The target is an iron-dependent repressor metal-binding and dimerisation domain-containing protein from an Acidobacteriota bacterium.

Target sequence: MSDLRLVQIQNGEVQLTPMGSQRARDVVRRHRLAERLFKDTFSIDDSEAHTQACKFEHIISPELDQRICTFLGHPKTCPHGNPIPPGECCDGKPKG

Starting minibinder: SLEEYKKMKKVLKIVIKVVEGDFTDKEILEEVKKQMNGDSEEEQKAVYKIAKKLKIFAELSPKKKKELLEILKILLKNVEEAEKNQ

Every structure and binding outcome here is computed rather than measured.

Q: If the binder's glutamate 4 were changed to tyrosine, isoleucine 50 to lysine and lysine 64 to tryptophan, would predicted binding suffer?

A: Yes, badly. The binder shifts, and Tyr4 hydrogen-bonds to target Asp45, whereas Glu4 lay against Lys55. Lys50 gives up isoleucine's contacts with target Phe42 and Ile44, a nonpolar patch that probably suits a charge poorly. Trp64 trades target Phe71, including a backbone hydrogen bond, for Arg67 and Ile68. The starting design remains the current lead.

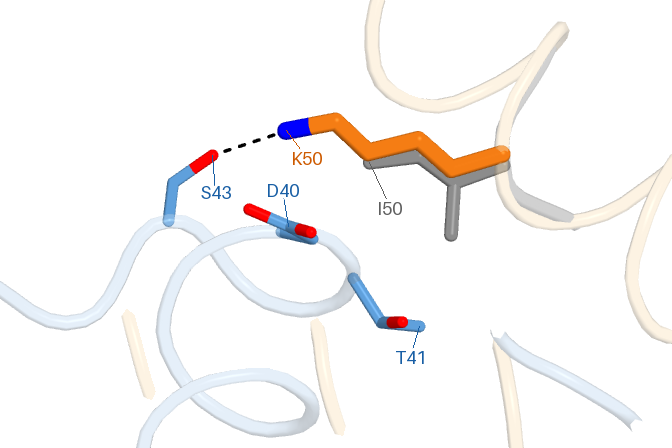
Isoleucine 50 to lysine near target Asp40, Thr41 and Ser43, with the old binder overlaid on the new pose, the old side chain gray, the new one orange and target residues blue. Here and below, any dashes link polar atoms that lie close in one sampled model; only those that persist from model to model count as bonds in the text.

Q: Is a mutant taking phenylalanine 57 to isoleucine, leucine 68 to phenylalanine and leucine 72 to glutamine predicted to bind less or more avidly than the current lead?

A: Far less avidly. In the binder's third helix, Phe57 spans target Thr41 and Phe71, while Ile57 reaches only Thr41. Phe68 keeps leucine's contact with target Phe71, and Gln72 loses a faint touch on Phe42. Thinner nonpolar coverage may explain the drop.

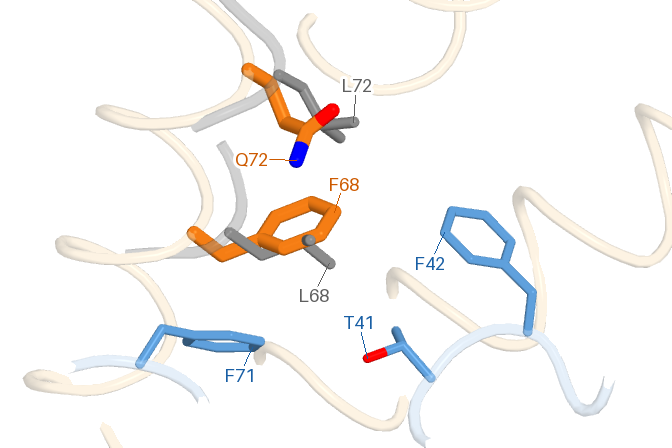
Leucine 68 to phenylalanine and leucine 72 to glutamine, with target Thr41, Phe42 and Phe71.

Q: How does a mutant taking leucine 54 to isoleucine, leucine 68 to tyrosine and glutamate 70 to phenylalanine compare with the current lead in predicted affinity?

A: It falls far short. Ile54 keeps target Thr41 and Phe42, and Tyr68 adds a hydrogen bond to Thr41. Phe70 rests on target Arg67, whose salt bridge passes from binder Glu70 to Glu67, while binder Ile74 loses Arg67. These exchanges do not readily explain so large a loss.

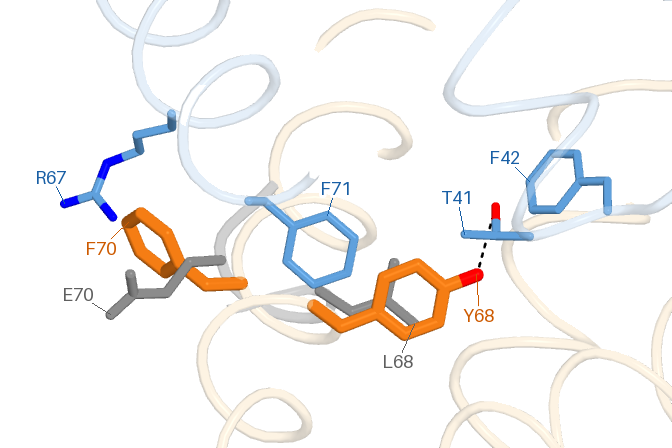
Leucine 68 to tyrosine and glutamate 70 to phenylalanine, with target Thr41, Phe42, Arg67 and Phe71.

Q: Does changing glutamate 70 to threonine damage predicted binding?

A: It doesn't; binding improves. In the binder's fourth helix, a salt bridge to target Arg67 gives way to simple packing against it. Exposed salt bridges often contribute little because water competes for both charges, so a compact neighbor may serve Arg67 better. This mutant becomes the current lead.

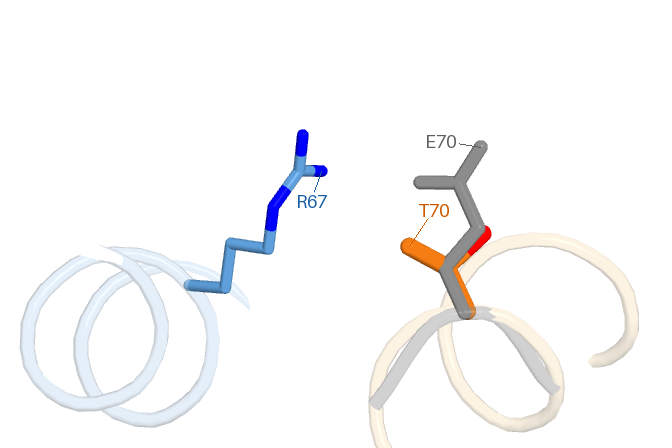
Glutamate 70 to threonine beside target Arg67.

Q: Would predicted binding suffer on changing leucine 12 to methionine, lysine 64 to leucine and valine 79 to proline?

A: Yes, severely, and no reliable complex emerges. In the current lead, Lys64 hydrogen-bonds to the backbone of target Phe71, Leu12 grazes Phe56, and Val79 grazes Phe56 and Ile59. Proline could disrupt the fourth helix, but its effect is not isolated.

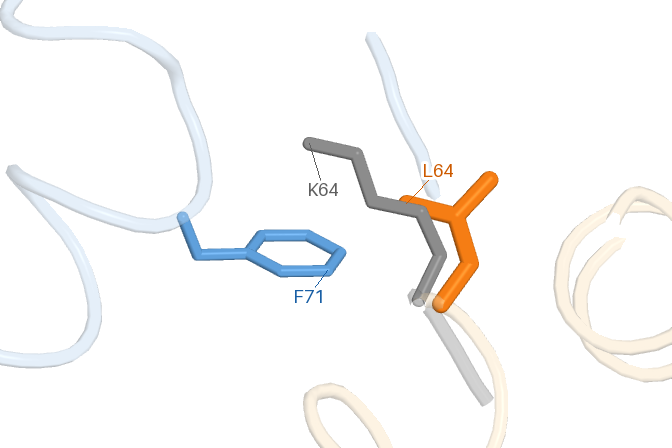
Lysine 64 to leucine near target Phe71, with the mutant overlaid on the earlier pose.

Q: With valine 79 changed to glycine, is the binder expected to hold the target less or more avidly?

A: Less avidly. Valine brushes target Phe56 and Ile59, glycine only Ile59, and binder Glu4 also loses target Lys55. Such light contacts explain little, though glycine's flexibility may loosen the end of the fourth helix.

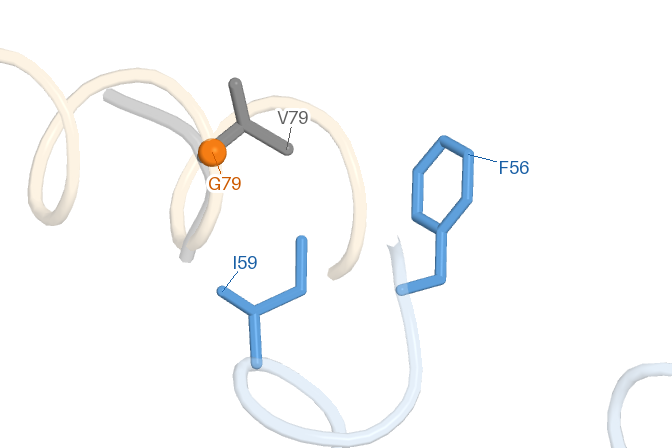
Valine 79 to glycine, with target Phe56 and Ile59.

Q: Where does predicted affinity stand after changing leucine 54 to methionine, isoleucine 71 to valine and asparagine 78 to isoleucine?

A: It falls short of the current lead. Ile71 nestles among target Leu64, Arg67, Ile68 and Phe71, while the smaller valine keeps only Arg67 and Ile68. Met54 loses target Phe42, and Ile78 cannot make asparagine's hydrogen bond to the backbone of target Ile59. New contacts elsewhere with Thr41 and Phe42 apparently fail to compensate.

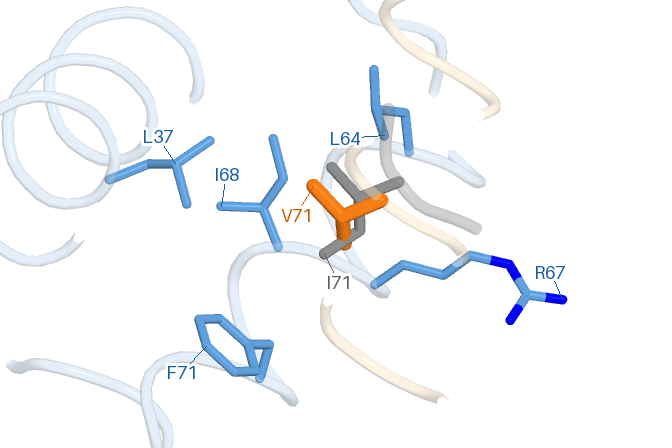
Isoleucine 71 to valine among target Leu37, Leu64, Arg67, Ile68 and Phe71.

Q: Is predicted binding damaged by changing phenylalanine 57 to alanine and threonine 70 to serine?

A: It is; binding suffers. Ser70 hydrogen-bonds to target Arg67 where threonine packed against it, but Ala57 is too short to reach Thr41 or Phe71. Despite gains elsewhere, binder Ile50, Lys53 and Leu75 each lose a contact, suggesting a looser fit.

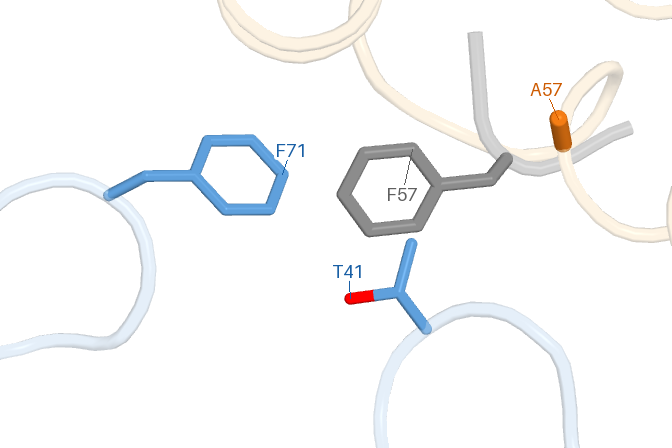
Phenylalanine 57 to alanine, with target Thr41 and Phe71.

Q: If methionine 8 were changed to lysine, leucine 12 to isoleucine and leucine 54 to isoleucine, would predicted binding suffer?

A: Yes, greatly. In the first helix, Lys8 keeps methionine's contacts with target Lys55 and Phe56 and adds Ile59, but brings a positive charge near another lysine and nonpolar groups, which is probably unfavorable. Ile12 loses a light touch on target Phe56, and Ile54 keeps Phe42 but loses Thr41.

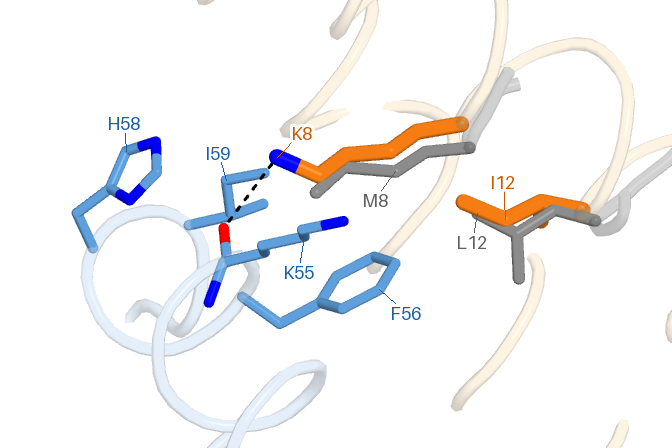
Methionine 8 to lysine and leucine 12 to isoleucine, with target Lys55, Phe56, His58 and Ile59.

Q: Does changing isoleucine 50 to leucine, phenylalanine 57 to glutamine and leucine 68 to alanine make modelled binding less or more avid?

A: Much less avid, with no trustworthy placement on the target. The original residues together cover target Thr41, Phe42, Ile44 and Phe71. Glutamine and alanine offer less nonpolar surface, a plausible cause.

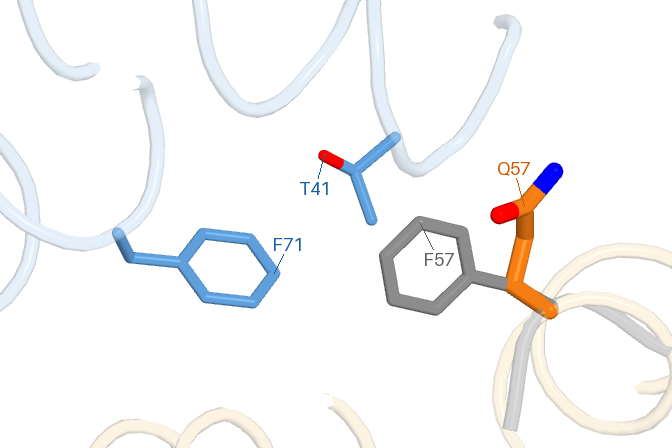
Phenylalanine 57 to glutamine near target Thr41 and Phe71, with the mutant overlaid on the earlier pose.

Q: How does the glutamate 4 to glutamine mutant compare with the current lead in predicted affinity?

A: It matches closely. Both side chains lie against target Lys55, so the negative charge appears dispensable here. The current lead keeps glutamate.

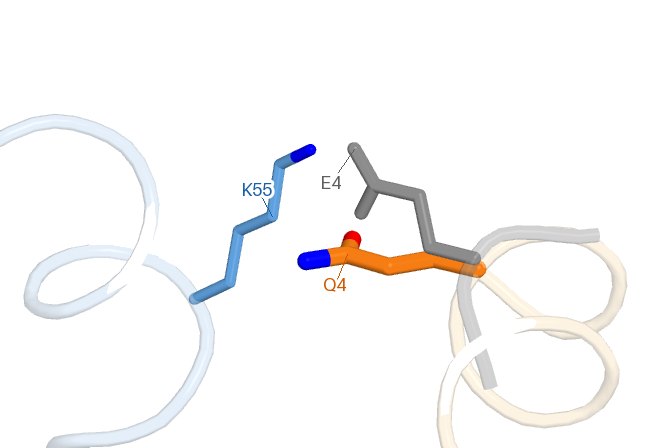
Glutamate 4 to glutamine beside target Lys55.

Q: Do the substitutions isoleucine 71 to lysine and asparagine 78 to isoleucine damage predicted binding?

A: They do, heavily, leaving no dependable model of the complex. In the existing arrangement, Lys71 would put a charge among target Leu64, Ile68 and Phe71 and beside the positive Arg67. Ile78 would also forfeit the hydrogen bond to target Ile59. Either could contribute.

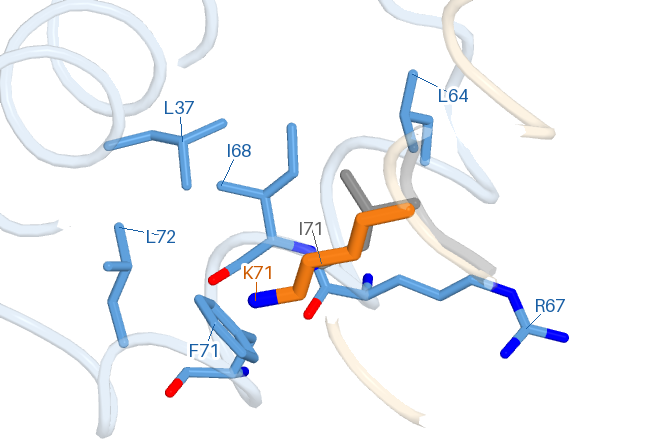
Isoleucine 71 to lysine near target Leu64, Arg67, Ile68 and Phe71, with the mutant overlaid on the earlier pose.

Q: Would changing glutamate 4 to aspartate, leucine 68 to phenylalanine and isoleucine 71 to tryptophan hurt predicted binding?

A: Yes, severely, and the binder's placement is again uncertain. Asp4 shortens the side chain facing target Lys55. Leu68 and Ile71 both meet target Phe71, and two bulky rings in their place may overcrowd the site.

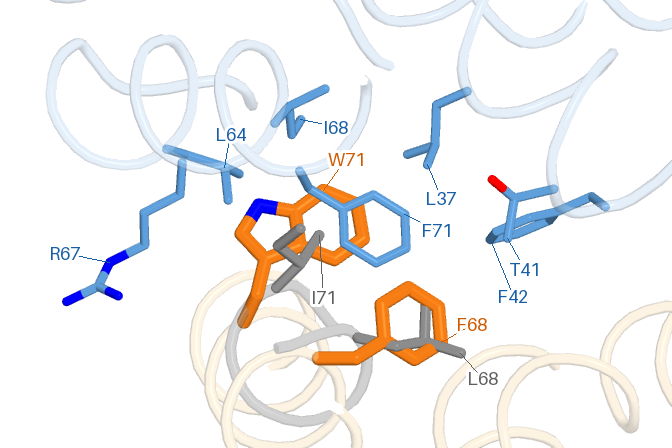
Isoleucine 71 to tryptophan and leucine 68 to phenylalanine near target Phe42, Leu64, Ile68 and Phe71, with the mutant overlaid on the earlier pose.

Q: Is a mutant taking leucine 29 to methionine and asparagine 78 to glutamine predicted to bind less or more avidly?

A: More avidly. Asn78 hydrogen-bonds to the backbone of target Ile59, whereas the longer glutamine bonds to both backbone and side chain of Ser61, in a loop, and leans on Leu64. Position 29, in the second helix, makes no lasting target contact either way, so Gln78 is the likelier cause, though it is not tested alone. Both substitutions enter the current lead.

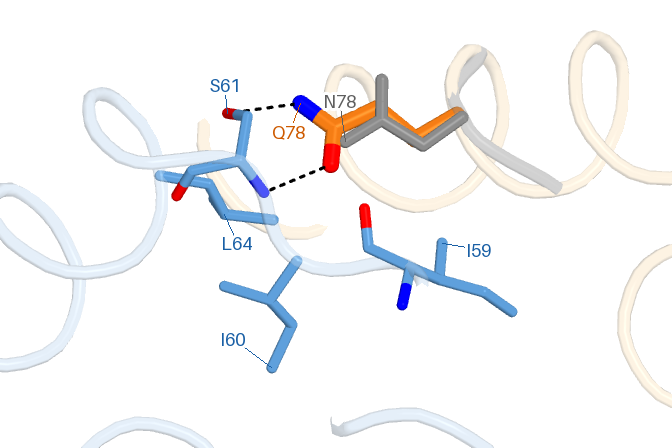
Asparagine 78 to glutamine, with target Ile59, Ile60, Ser61 and Leu64.

Q: How does predicted affinity compare once lysine 13 is changed to arginine and glutamate 59 to lysine?

A: It is about the same. Neither binder position engages the target before or after, which probably explains why even a charge reversal is tolerated. Neither substitution is kept.

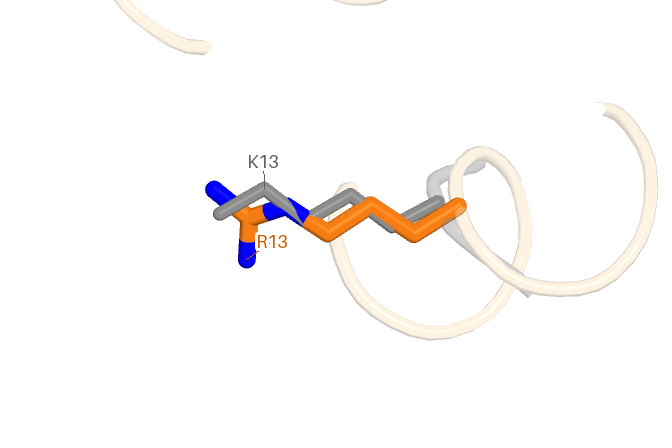
Lysine 13 to arginine, with no target residue near enough to draw.

Q: Does changing lysine 53 to alanine, isoleucine 74 to methionine and lysine 77 to glutamate damage predicted binding?

A: It doesn't; binding improves. The long, flexible Met74 keeps isoleucine's contacts with target Leu64 and Arg67 and extends to Glu63. Ala53 only skims the target where lysine rested on Ser43, and position 77 stays out of contact. Binder Leu12 and Val79 now settle against target Phe56, and Leu72 against Phe42. Broader packing may explain the gain, and all three substitutions join the current lead.

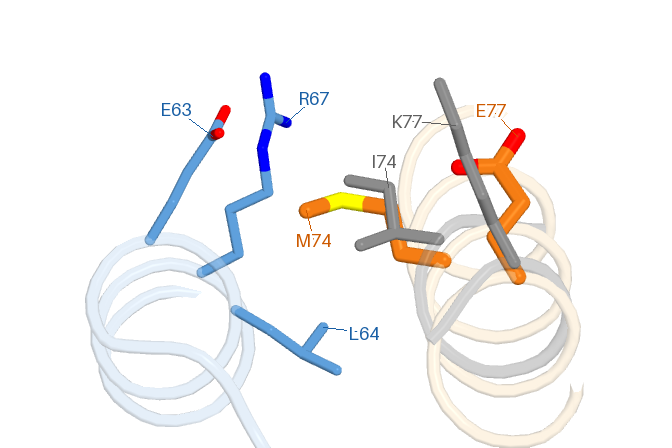
Isoleucine 74 to methionine and lysine 77 to glutamate, with target Glu63, Leu64 and Arg67.

Q: If leucine 12 were changed to phenylalanine, phenylalanine 57 to arginine and lysine 64 to proline, would predicted binding suffer?

A: No, it would hold steady. Phe12 adds target Phe42 to its contact with Phe56, and Arg57 still spans Thr41 and Phe71, perhaps using its long hydrocarbon stem. Pro64 only brushes target Phe71, where lysine packed, and binder Met8 and Val79 each lose a contact. Gains and losses may cancel, and the current lead stays.

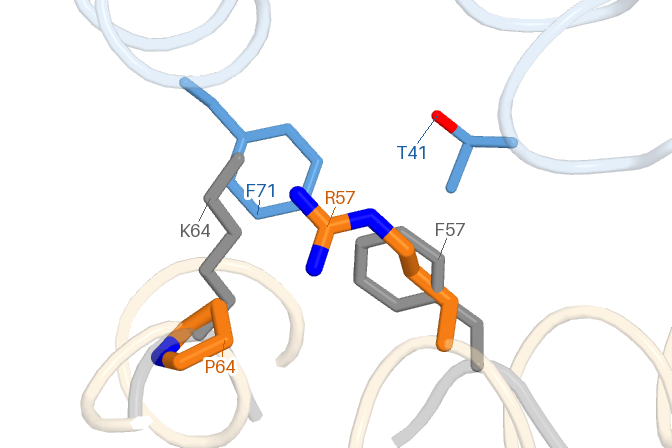
Phenylalanine 57 to arginine and lysine 64 to proline, with target Thr41 and Phe71.

The best design overall carries Met29, Ala53, Thr70, Met74, Glu77 and Gln78. It is predicted to bind far better than the start, through a confidently modelled interface.

Final sequence: SLEEYKKMKKVLKIVIKVVEGDFTDKEIMEEVKKQMNGDSEEEQKAVYKIAKALKIFAELSPKKKKELLTILKMLLEQVEEAEKNQ

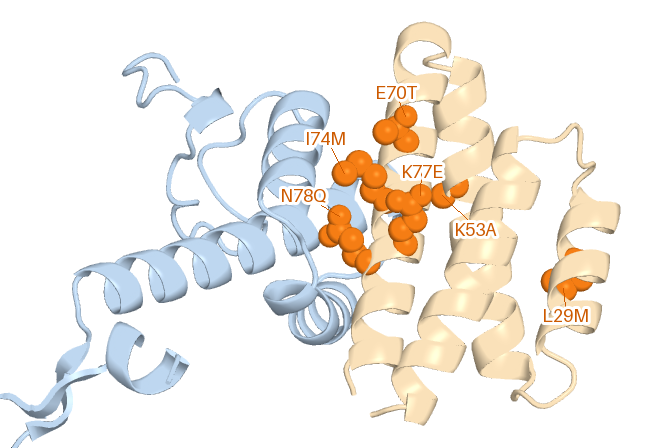
The final complex, with the target pale blue, the binder pale orange and side chains that differ from the start as orange spheres.

The predictions favor a largely nonpolar binder face, although most positions are tested only in combination. Binder Ile71 sits among target Leu64, Arg67, Ile68 and Phe71, flanked by Leu68 and Leu75. Ile50 and Leu54 cover target Phe42 and its neighbors, while Tyr5, Met8, Leu12 and Val79 cover Phe56 and Ile59. Position 57 appears to need enough length to span target Thr41 and Phe71, as phenylalanine and arginine do. Around the edge, the predictions favor threonine at 70 against target Arg67, methionine at 74 reaching Glu63, and glutamine at 78 hydrogen-bonding to Ser61.

They disfavor glycine at binder position 79, along with combinations that put lysine at 8, 50 or 71, shrink or enlarge Ile71, shorten Phe57, or replace Leu54 or Leu68.